# Minibinder contacts with the transcriptional regulator MraZ

The target was the bacterial transcriptional regulator MraZ.

Target sequence: MFRGASTLNMDQKGRFAVPAKYREELTERCAGQFILTVNVINTGDRCLWLYPQDEWENVERKVVQLPSFDGRAQALKRLLIGYATDCDLSSAGRVRVSAPLREFAGLEKRIVLIGQGNKFEIWDEAVWQMKLPDWLSQPEDRQLSIELESLSL

Starting minibinder sequence: MGEQAILAVQEQFVPEGPSQRTIRRAARKFTKDDIPNMRRVKDAAKAEGNLLIELGILFVIDLL

Predicted structure:
Amino acid sequence: MFRGASTLNMDQKGRFAVPAKYREELTERCAGQFILTVNVINTGDRCLWLYPQDEWENVERKVVQLPSFDGRAQALKRLLIGYATDCDLSSAGRVRVSAPLREFAGLEKRIVLIGQGNKFEIWDEAVWQMKLPDWLSQPEDRQLSIELESLSL
Amino acid sequence: MGEQAILAVQEQFVPEGPSQRTIRRAARKFTKDDIPNMRRVKDAAKAEGNLLIELGILFVIDLL
């Protein structure tokens, strides 16, 4: 289970070092194999999603089984799966973000790798810092608020 | 050229949708000389929230 936020430096070729705290689990669990794709949930939130291959297989299986006549399911399939690319951990412990995905997410030199349980998000650091206050001030989601109150955070 | 770039990308994704194969197929219709116009179309797609076209163009440009 991946937790925490790490600020990392990305080189001119789009490569960054995966924090050492994750590398042993990722090597054993998925042999350093990842799938990189785009956030399809909040299209204004231009971040990337980085899945270990074993978790991606679970997500992909569920998404592929969605009814093809459902417009939201088709949009999800087209974006999430259609723009997914293989992304492997190098022998030096680095992964590479392709140029189109770097441009989509506005990634520059400093990025934030955020553990989200079974996957990571990749954000440009400056964008991440600007978005955090906005997320905390968004209109309350009644169902989500009920669930949060029950968690005893 | 803008409208032609949009149509060319859209046609390569129908009926299959985007994939690395359909992106490569779409890229064969363009050259590096098309990149400035494709970027103009990409910016218009971004402004409209059309992620399918925006990302498709970005991936095609990367192959040129």

All structures and binding effects described here were computed, and none was measured.

## The contact with target R46

Here K46D lowered predicted binding sharply. The binder's K46, in helix 3, had rested against the target's R46, placing two positive charges close together, and aspartate turned that pairing into a salt bridge. However, the binder shifted, separating its P18 from target R78 and its I23 from target Y83. The attractive charge pair apparently did not make up for the disturbance elsewhere, and the starting design remained the parent.

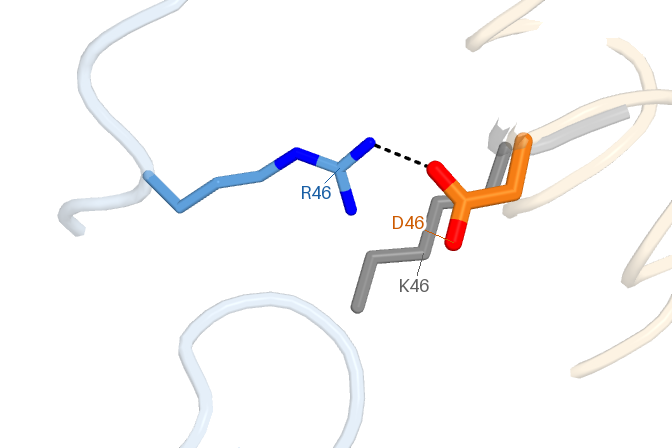
K46D beside target R46, with the old side chain in gray, the new one in orange and the target in blue. Here and below, any dashes link polar atoms that lie close in one sampled model; the text counts only contacts that most of the models share.

## Helices 1 and 4 and the surface around target Y83

I'd call L52V+F59Y a loser for predicted binding. Both positions lay in binder helix 4. Valine kept the backbone hydrogen bond from position 52 to target Y83 and added contact with target L79. Tyrosine at 59 still met target Y83, P100 and L101 but no longer reached T85, and binder I23 came away from Y83. A hydroxyl may fit poorly in this largely nonpolar patch, though either mutation could have caused the loss.

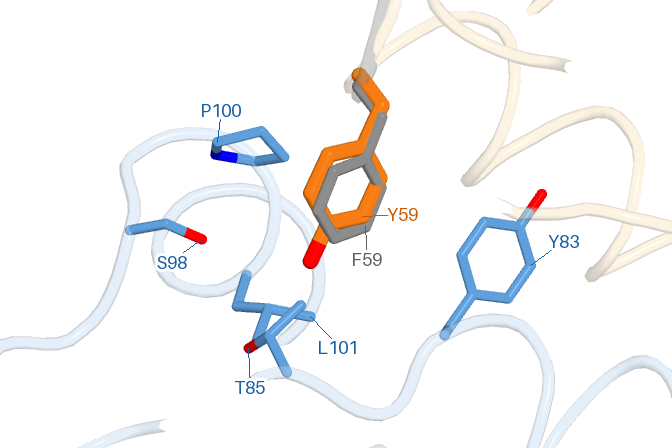
F59Y among target Y83, T85, S98, P100 and L101.

Were the binder to take on P15E, the predicted result would be an improvement in binding. Neither residue at this helix 1 position made steady contact with the target. Elsewhere, binder P18 and L52 both reached target L79, while binder L51 left target T43. Replacing proline frees a constrained backbone, so the benefit may have come from letting nearby residues settle differently. This variant became the parent.

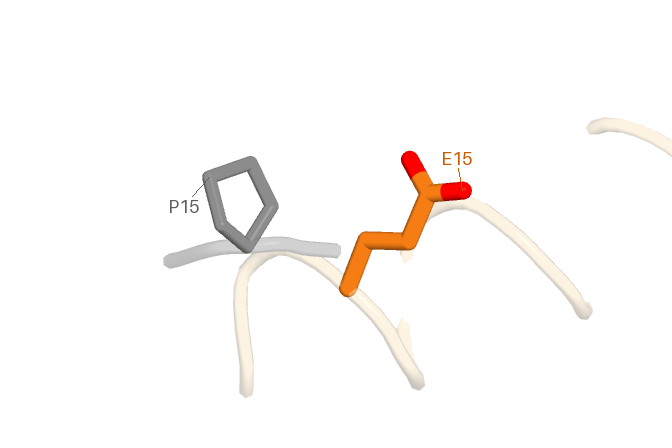
P15E, with the old binder laid onto the new pose and no target residue near enough to draw.

Here L52I+F59Y lowered predicted binding. Isoleucine kept the binder's contact with target L79 and its backbone bond to Y83, and also reached R78. Tyrosine again gave up target T85, and binder P18 lost touch with L79. Two losses sharing F59Y cast suspicion on the tyrosine, but both variants also put a beta-branched residue at 52, which helices generally accommodate less well than leucine.

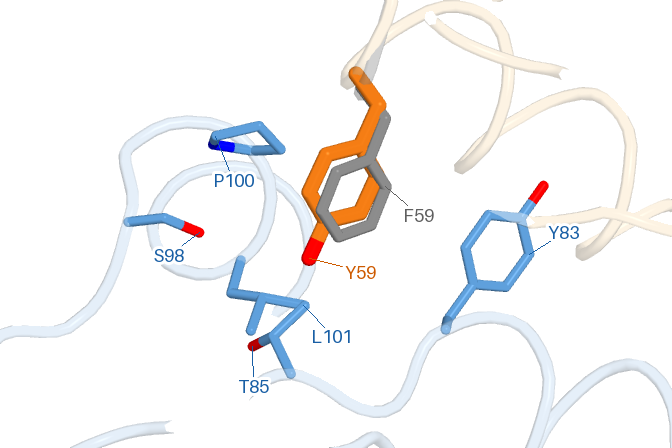
F59Y in this variant, surrounded by target Y83, T85, S98, P100 and L101.

I'd call S19D+L52D a heavy loser for the modelled interaction. Position 19, in a binder loop, only grazed target G82 with either side chain. Aspartate at 52 traded leucine's contact with target L79 for a salt bridge to R78 and another hydrogen bond to Y83. Binder F13 gained a backbone bond to target R78 and binder L51 returned to T43, but binder P18 and I23 left L79 and Y83, respectively. Stripping water from a carboxylate is costly, and the new bonds may not have repaid that cost, although S19D could also have contributed.

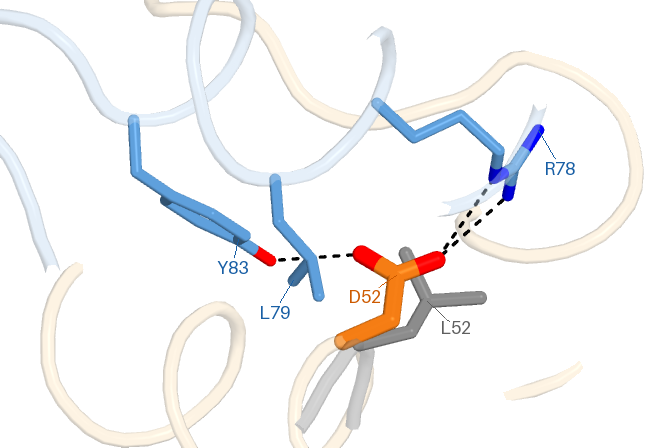
L52D beside target R78, L79 and Y83.

## The binder loop and the middle of helix 4

Were the binder to take on P18G+L58V, the expected result would be a large loss of binding. The loop's proline had lain across target R78, L79, G82 and Y83, whereas glycine merely brushed R78 and G82. In helix 4, valine still met target P100 and E103 but fell short of F104. Binder V14 and E15 gained backbone bonds to target R78, and binder L52 also reached it. Both mutations removed nonpolar surface, and glycine probably loosened the loop as well, but their separate effects were unknown.

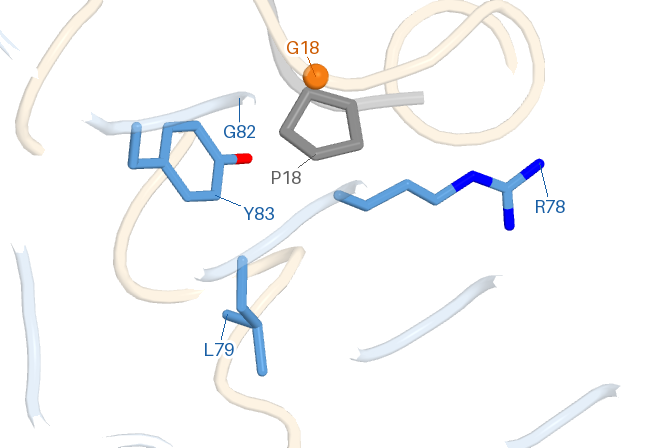
P18G next to target R78, L79, G82 and Y83.

Here L55Y lowered predicted binding sharply. The leucine had sat in the middle of binder helix 4, nestled among target V38, Y83 and F104. With tyrosine, the binder could not be placed reliably on the target, so there were no new contacts to interpret. Because this was the only mutation, the loss belonged to position 55. The likely reason was that a long, rigid ring with a polar tip did not fit a hydrophobic space that suited leucine.

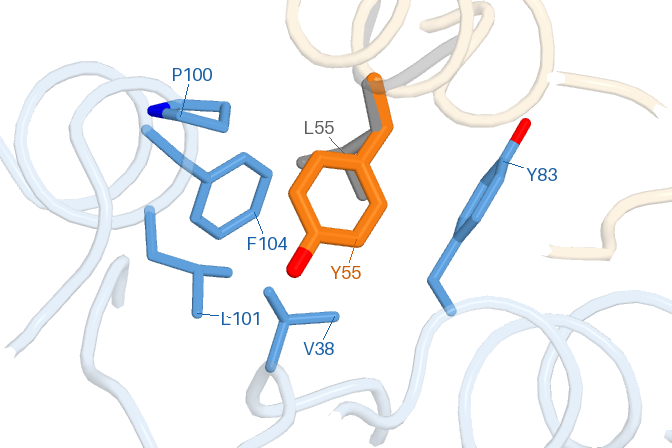
L55Y with target V38, Y83, P100, L101 and F104.

## Helix 1, the loop and the ends of helix 4

I'd call A5K neutral for predicted binding. Neither alanine nor lysine at this early position in binder helix 1 held a steady contact with the target, so the added charge presumably had little to act on. The parent kept its alanine.

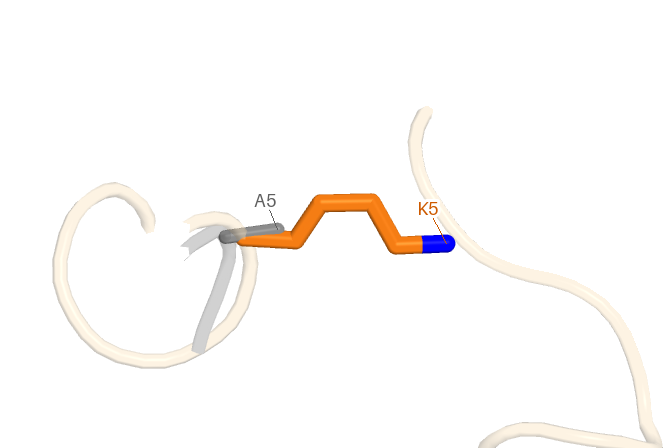
A5K, with no target residue close enough to draw.

Were the binder to take on S19N+L51D, the modelled result would be a loss of binding. Asparagine, like serine, only skimmed target G82. At the start of helix 4, aspartate kept the leucine's contacts with target L79 and F104 and added a salt bridge to R46. Binder L52 settled against target Y83 and binder E54 against F104, while binder P18 left L79. These mostly favorable-looking changes did not explain the loss, and the pair was not kept.

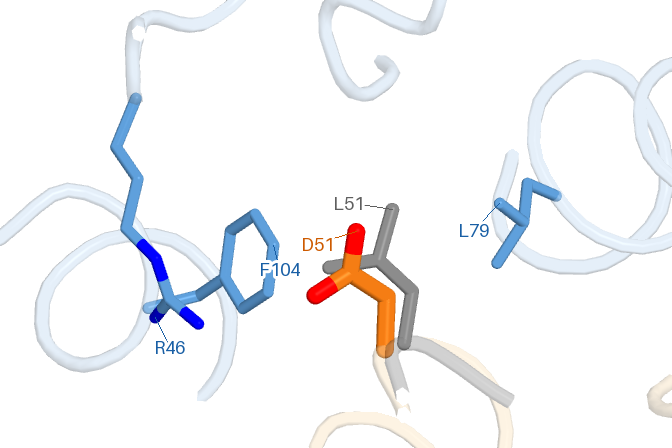
L51D beside target R46, L79 and F104.

Here Q10L+S19N raised predicted binding. Position 10 in binder helix 1 had no steady target contact before or after, and position 19 stayed at the fringe of target G82. Binder V14 and E15 gained backbone hydrogen bonds to target R78, and binder L51 regained T43, while binder P18 lost L79. The mutations may have adjusted how the end of helix 1 met the target, but the same backbone bonds had appeared with P18G+L58V, so they did not ensure a gain. Both mutations entered the parent, with neither earning sole credit.

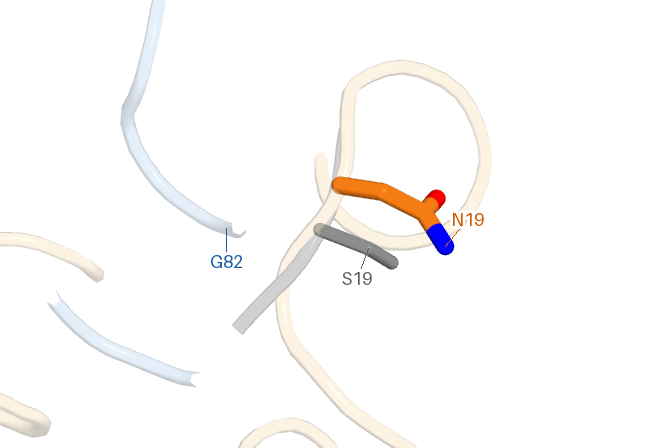
S19N next to target G82.

I'd call N19L+D62F a heavy loser for expected binding. The binder's N19 had been only just in reach of target G82, and its D62, near the end of helix 4, had leaned on target P100. The variant gave no trustworthy arrangement of the complex. Putting greasy side chains at two probably water-exposed edges may have favored other placements, or the phenylalanine may have crowded the target.

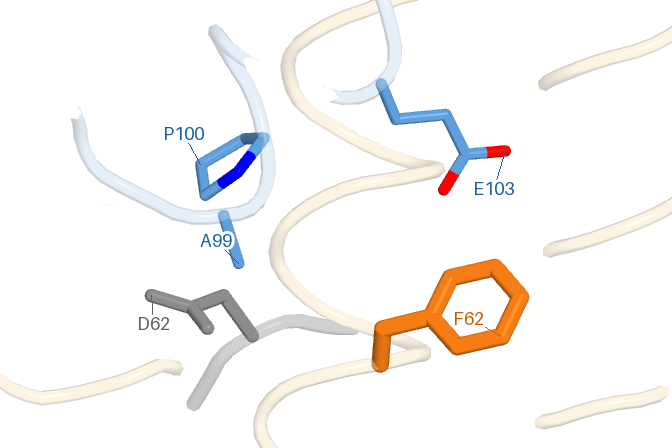
D62F near target A99, P100 and E103, with the variant laid onto the earlier design's pose.

Were the binder to take on F13L+L51D, the predicted result would be an improvement in binding. In helix 1, the parent's F13 had rested on target Y83, which the smaller leucine scarcely reached. Aspartate at 51 gave up target T43 and L79, kept F104 and formed a salt bridge with R46, while binder E54 gained contact with F104. This variant became the parent.

L51D had now appeared in both a loss and a gain. The two variants shared N19 and D51 and differed only at binder positions 10 and 13. The salt bridge was present in both, so the different results seemed to depend on helix 1.

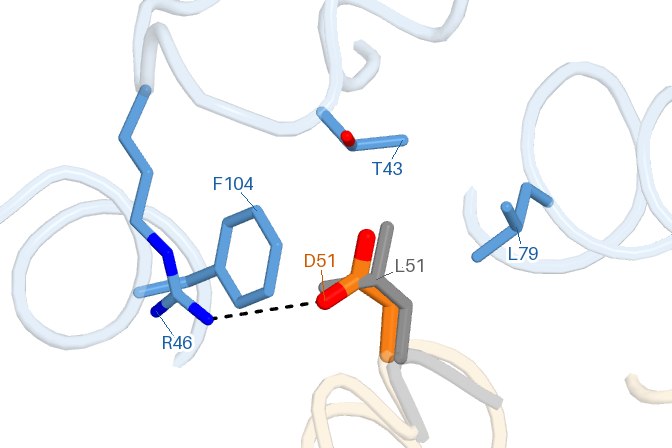
L51D among target T43, R46, L79 and F104.

## Helix 2 and the charged rim

Here I23T+E54D lowered predicted binding. In binder helix 2, isoleucine had touched the ring of target Y83, but the smaller, more polar threonine made no lasting contact. Aspartate at 54 preserved the salt bridge to target R46 while losing F104, and binder K42 lost its bridge to target E103. Both replacements probably lacked reach. Glutamate's extra methylene seemed to let it serve a charged neighbor and an aromatic one at once.

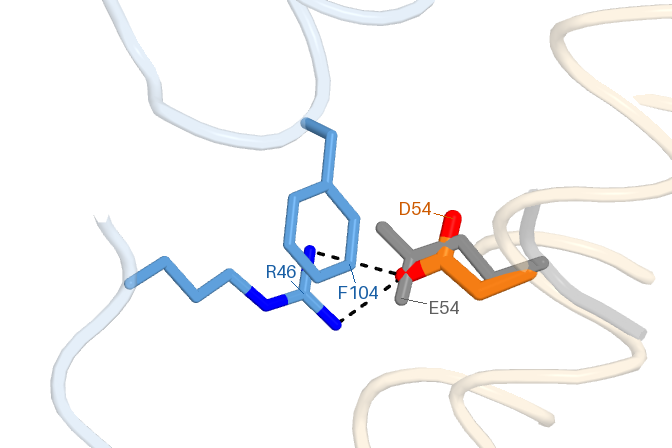
E54D beside target R46 and F104.

I'd call E15R+I23Y a loser for modelled binding. Binder position 15 kept its backbone bond to target R78, and tyrosine at 23 kept contact with target Y83 while adding a hydrogen bond to the backbone of G82. No lost contact accounted for the result. Placing an arginine near target R78 may have been unfavorable, or the tyrosine's bulk may have strained the fit.

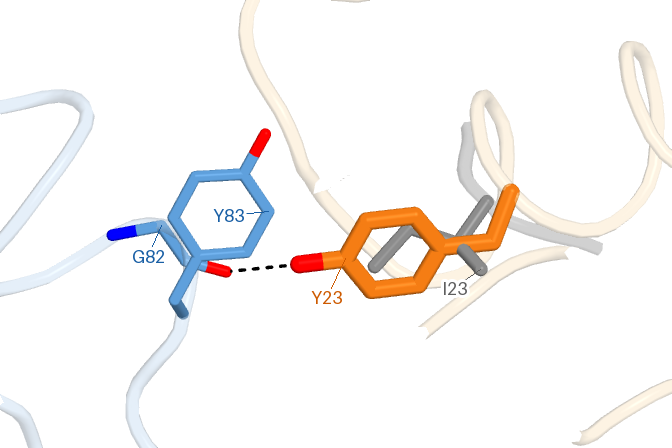
I23Y next to target G82 and Y83.

Were the binder to take on K46Q+L58F, the computed result would be a large loss of binding. Glutamine removed the like-charge pairing with target R46 but also most of the contact. Phenylalanine met the same target residues as leucine had, P100, E103 and F104, yet binder K42 lost its salt bridge to E103. The larger ring may have crowded this rim, or losing lysine's long chain may have mattered. As with K46D, relieving the apparent repulsion did not come with a predicted gain.

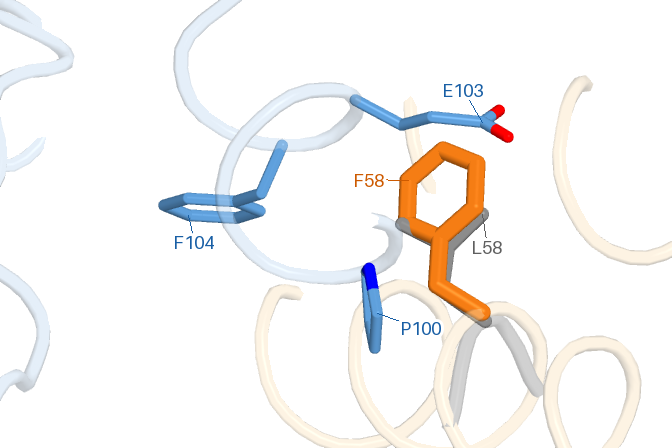
L58F against target P100, E103 and F104.

Here K46W+E54Y lowered predicted binding. The binder's new tryptophan still lay against target R46. Tyrosine at 54 kept contact with target F104 but could not replace glutamate's salt bridge to R46, and binder D51 drew away from F104. Trading a charge pair for aromatic bulk probably suited this polar rim poorly, although neither mutation was tried alone.

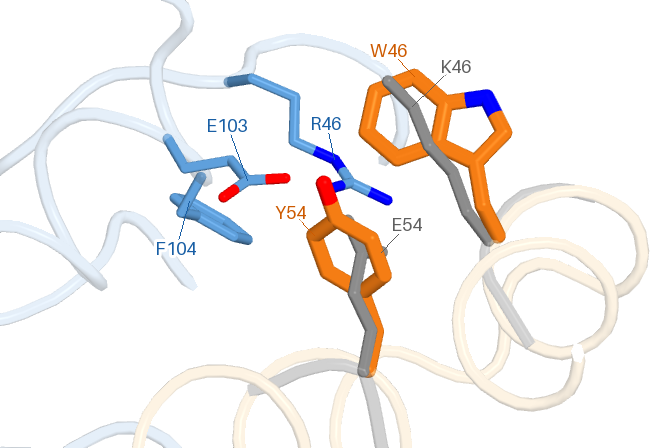
K46W+E54Y with target R46, E103 and F104.

## Contacts with target E103, V38 and G82

I'd call R39Q+L55V a loser for predicted binding. In binder helix 3, arginine had formed a salt bridge with target E103, which neutral glutamine hardly touched. Valine at 55 retained target Y83 and F104 but no longer reached V38, and binder D51 and E54 both lost F104. Together with L55Y, this suggested a site sized for leucine, though the missing salt bridge could also explain the decline.

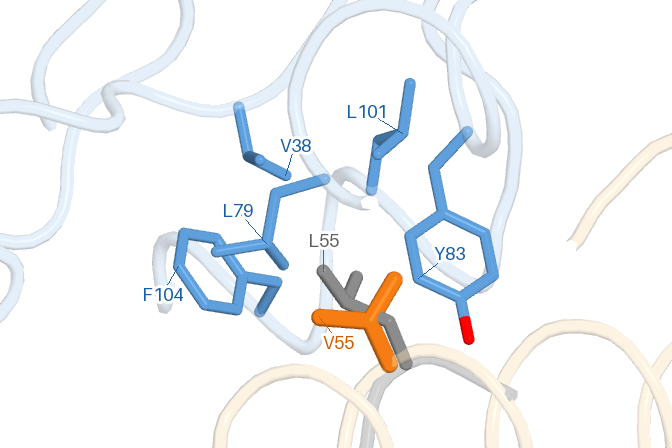
L55V among target V38, L79, Y83, L101 and F104.

Were the binder to take on P18K, the expected result would be a large loss of binding. Proline had fitted against target R78, G82 and Y83. Lysine kept Y83 and formed a hydrogen bond to the backbone of G82, but it lost R78, and binder I23 slipped off Y83. This single mutation isolated the importance of position 18. As the glycine variant had also suggested, proline's compact, rigid ring probably both shaped the loop and supplied its contact surface.

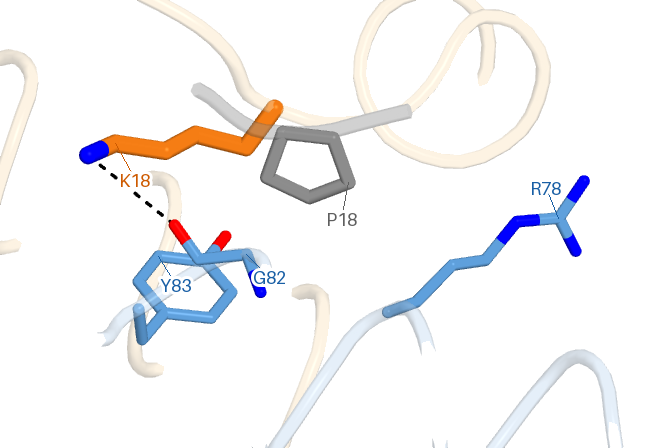
P18K beside target R78, G82 and Y83.

## The interface as a whole

The best design carried Q10L+F13L+P15E+S19N+L51D. It was predicted to bind far better than the starting design, and its interface was modelled with confidence.

Final minibinder sequence: MGEQAILAVLEQLVEEGPNQRTIRRAARKFTKDDIPNMRRVKDAAKAEGNDLIELGILFVIDLL

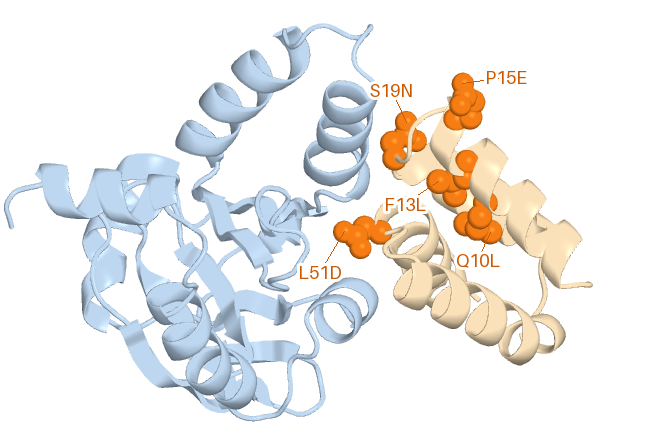
The final complex, with the target in pale blue, the binder in pale orange and the side chains that differ from the start as orange spheres.

The predictions favored a closely fitted hydrophobic core on binder helix 4: L52 against target R78 and L79, L55 among V38, Y83 and F104, L58 against P100, E103 and F104, and F59 over Y83, T85, P100 and L101. Target Y83 was the hub, also making hydrogen bonds with the binder backbone at L52 and G56 and touching binder P18 and I23. The evidence was most direct for keeping proline at 18 and avoiding tyrosine at 55.

Around this core, the models favored long, positive binder side chains at 39 and 42 for target E103, and glutamate at 54 for target R46. Aspartate at 51 also paired with R46, but appeared in a gain only alongside L10 and L13. Lysine at binder position 46 was best retained despite its like-charged neighbor. The gains all involved helix 1, where replacing P15 helped on its own and the backbone at 14 and 15 came to bond with target R78.

The predictions argued against shrinking, enlarging or adding polarity to the core side chains, and against making positions 19 and 62 both hydrophobic, though most of this evidence came from paired mutations. They also gave little reason to accept a new salt bridge or hydrogen bond at the expense of the existing fit around target Y83.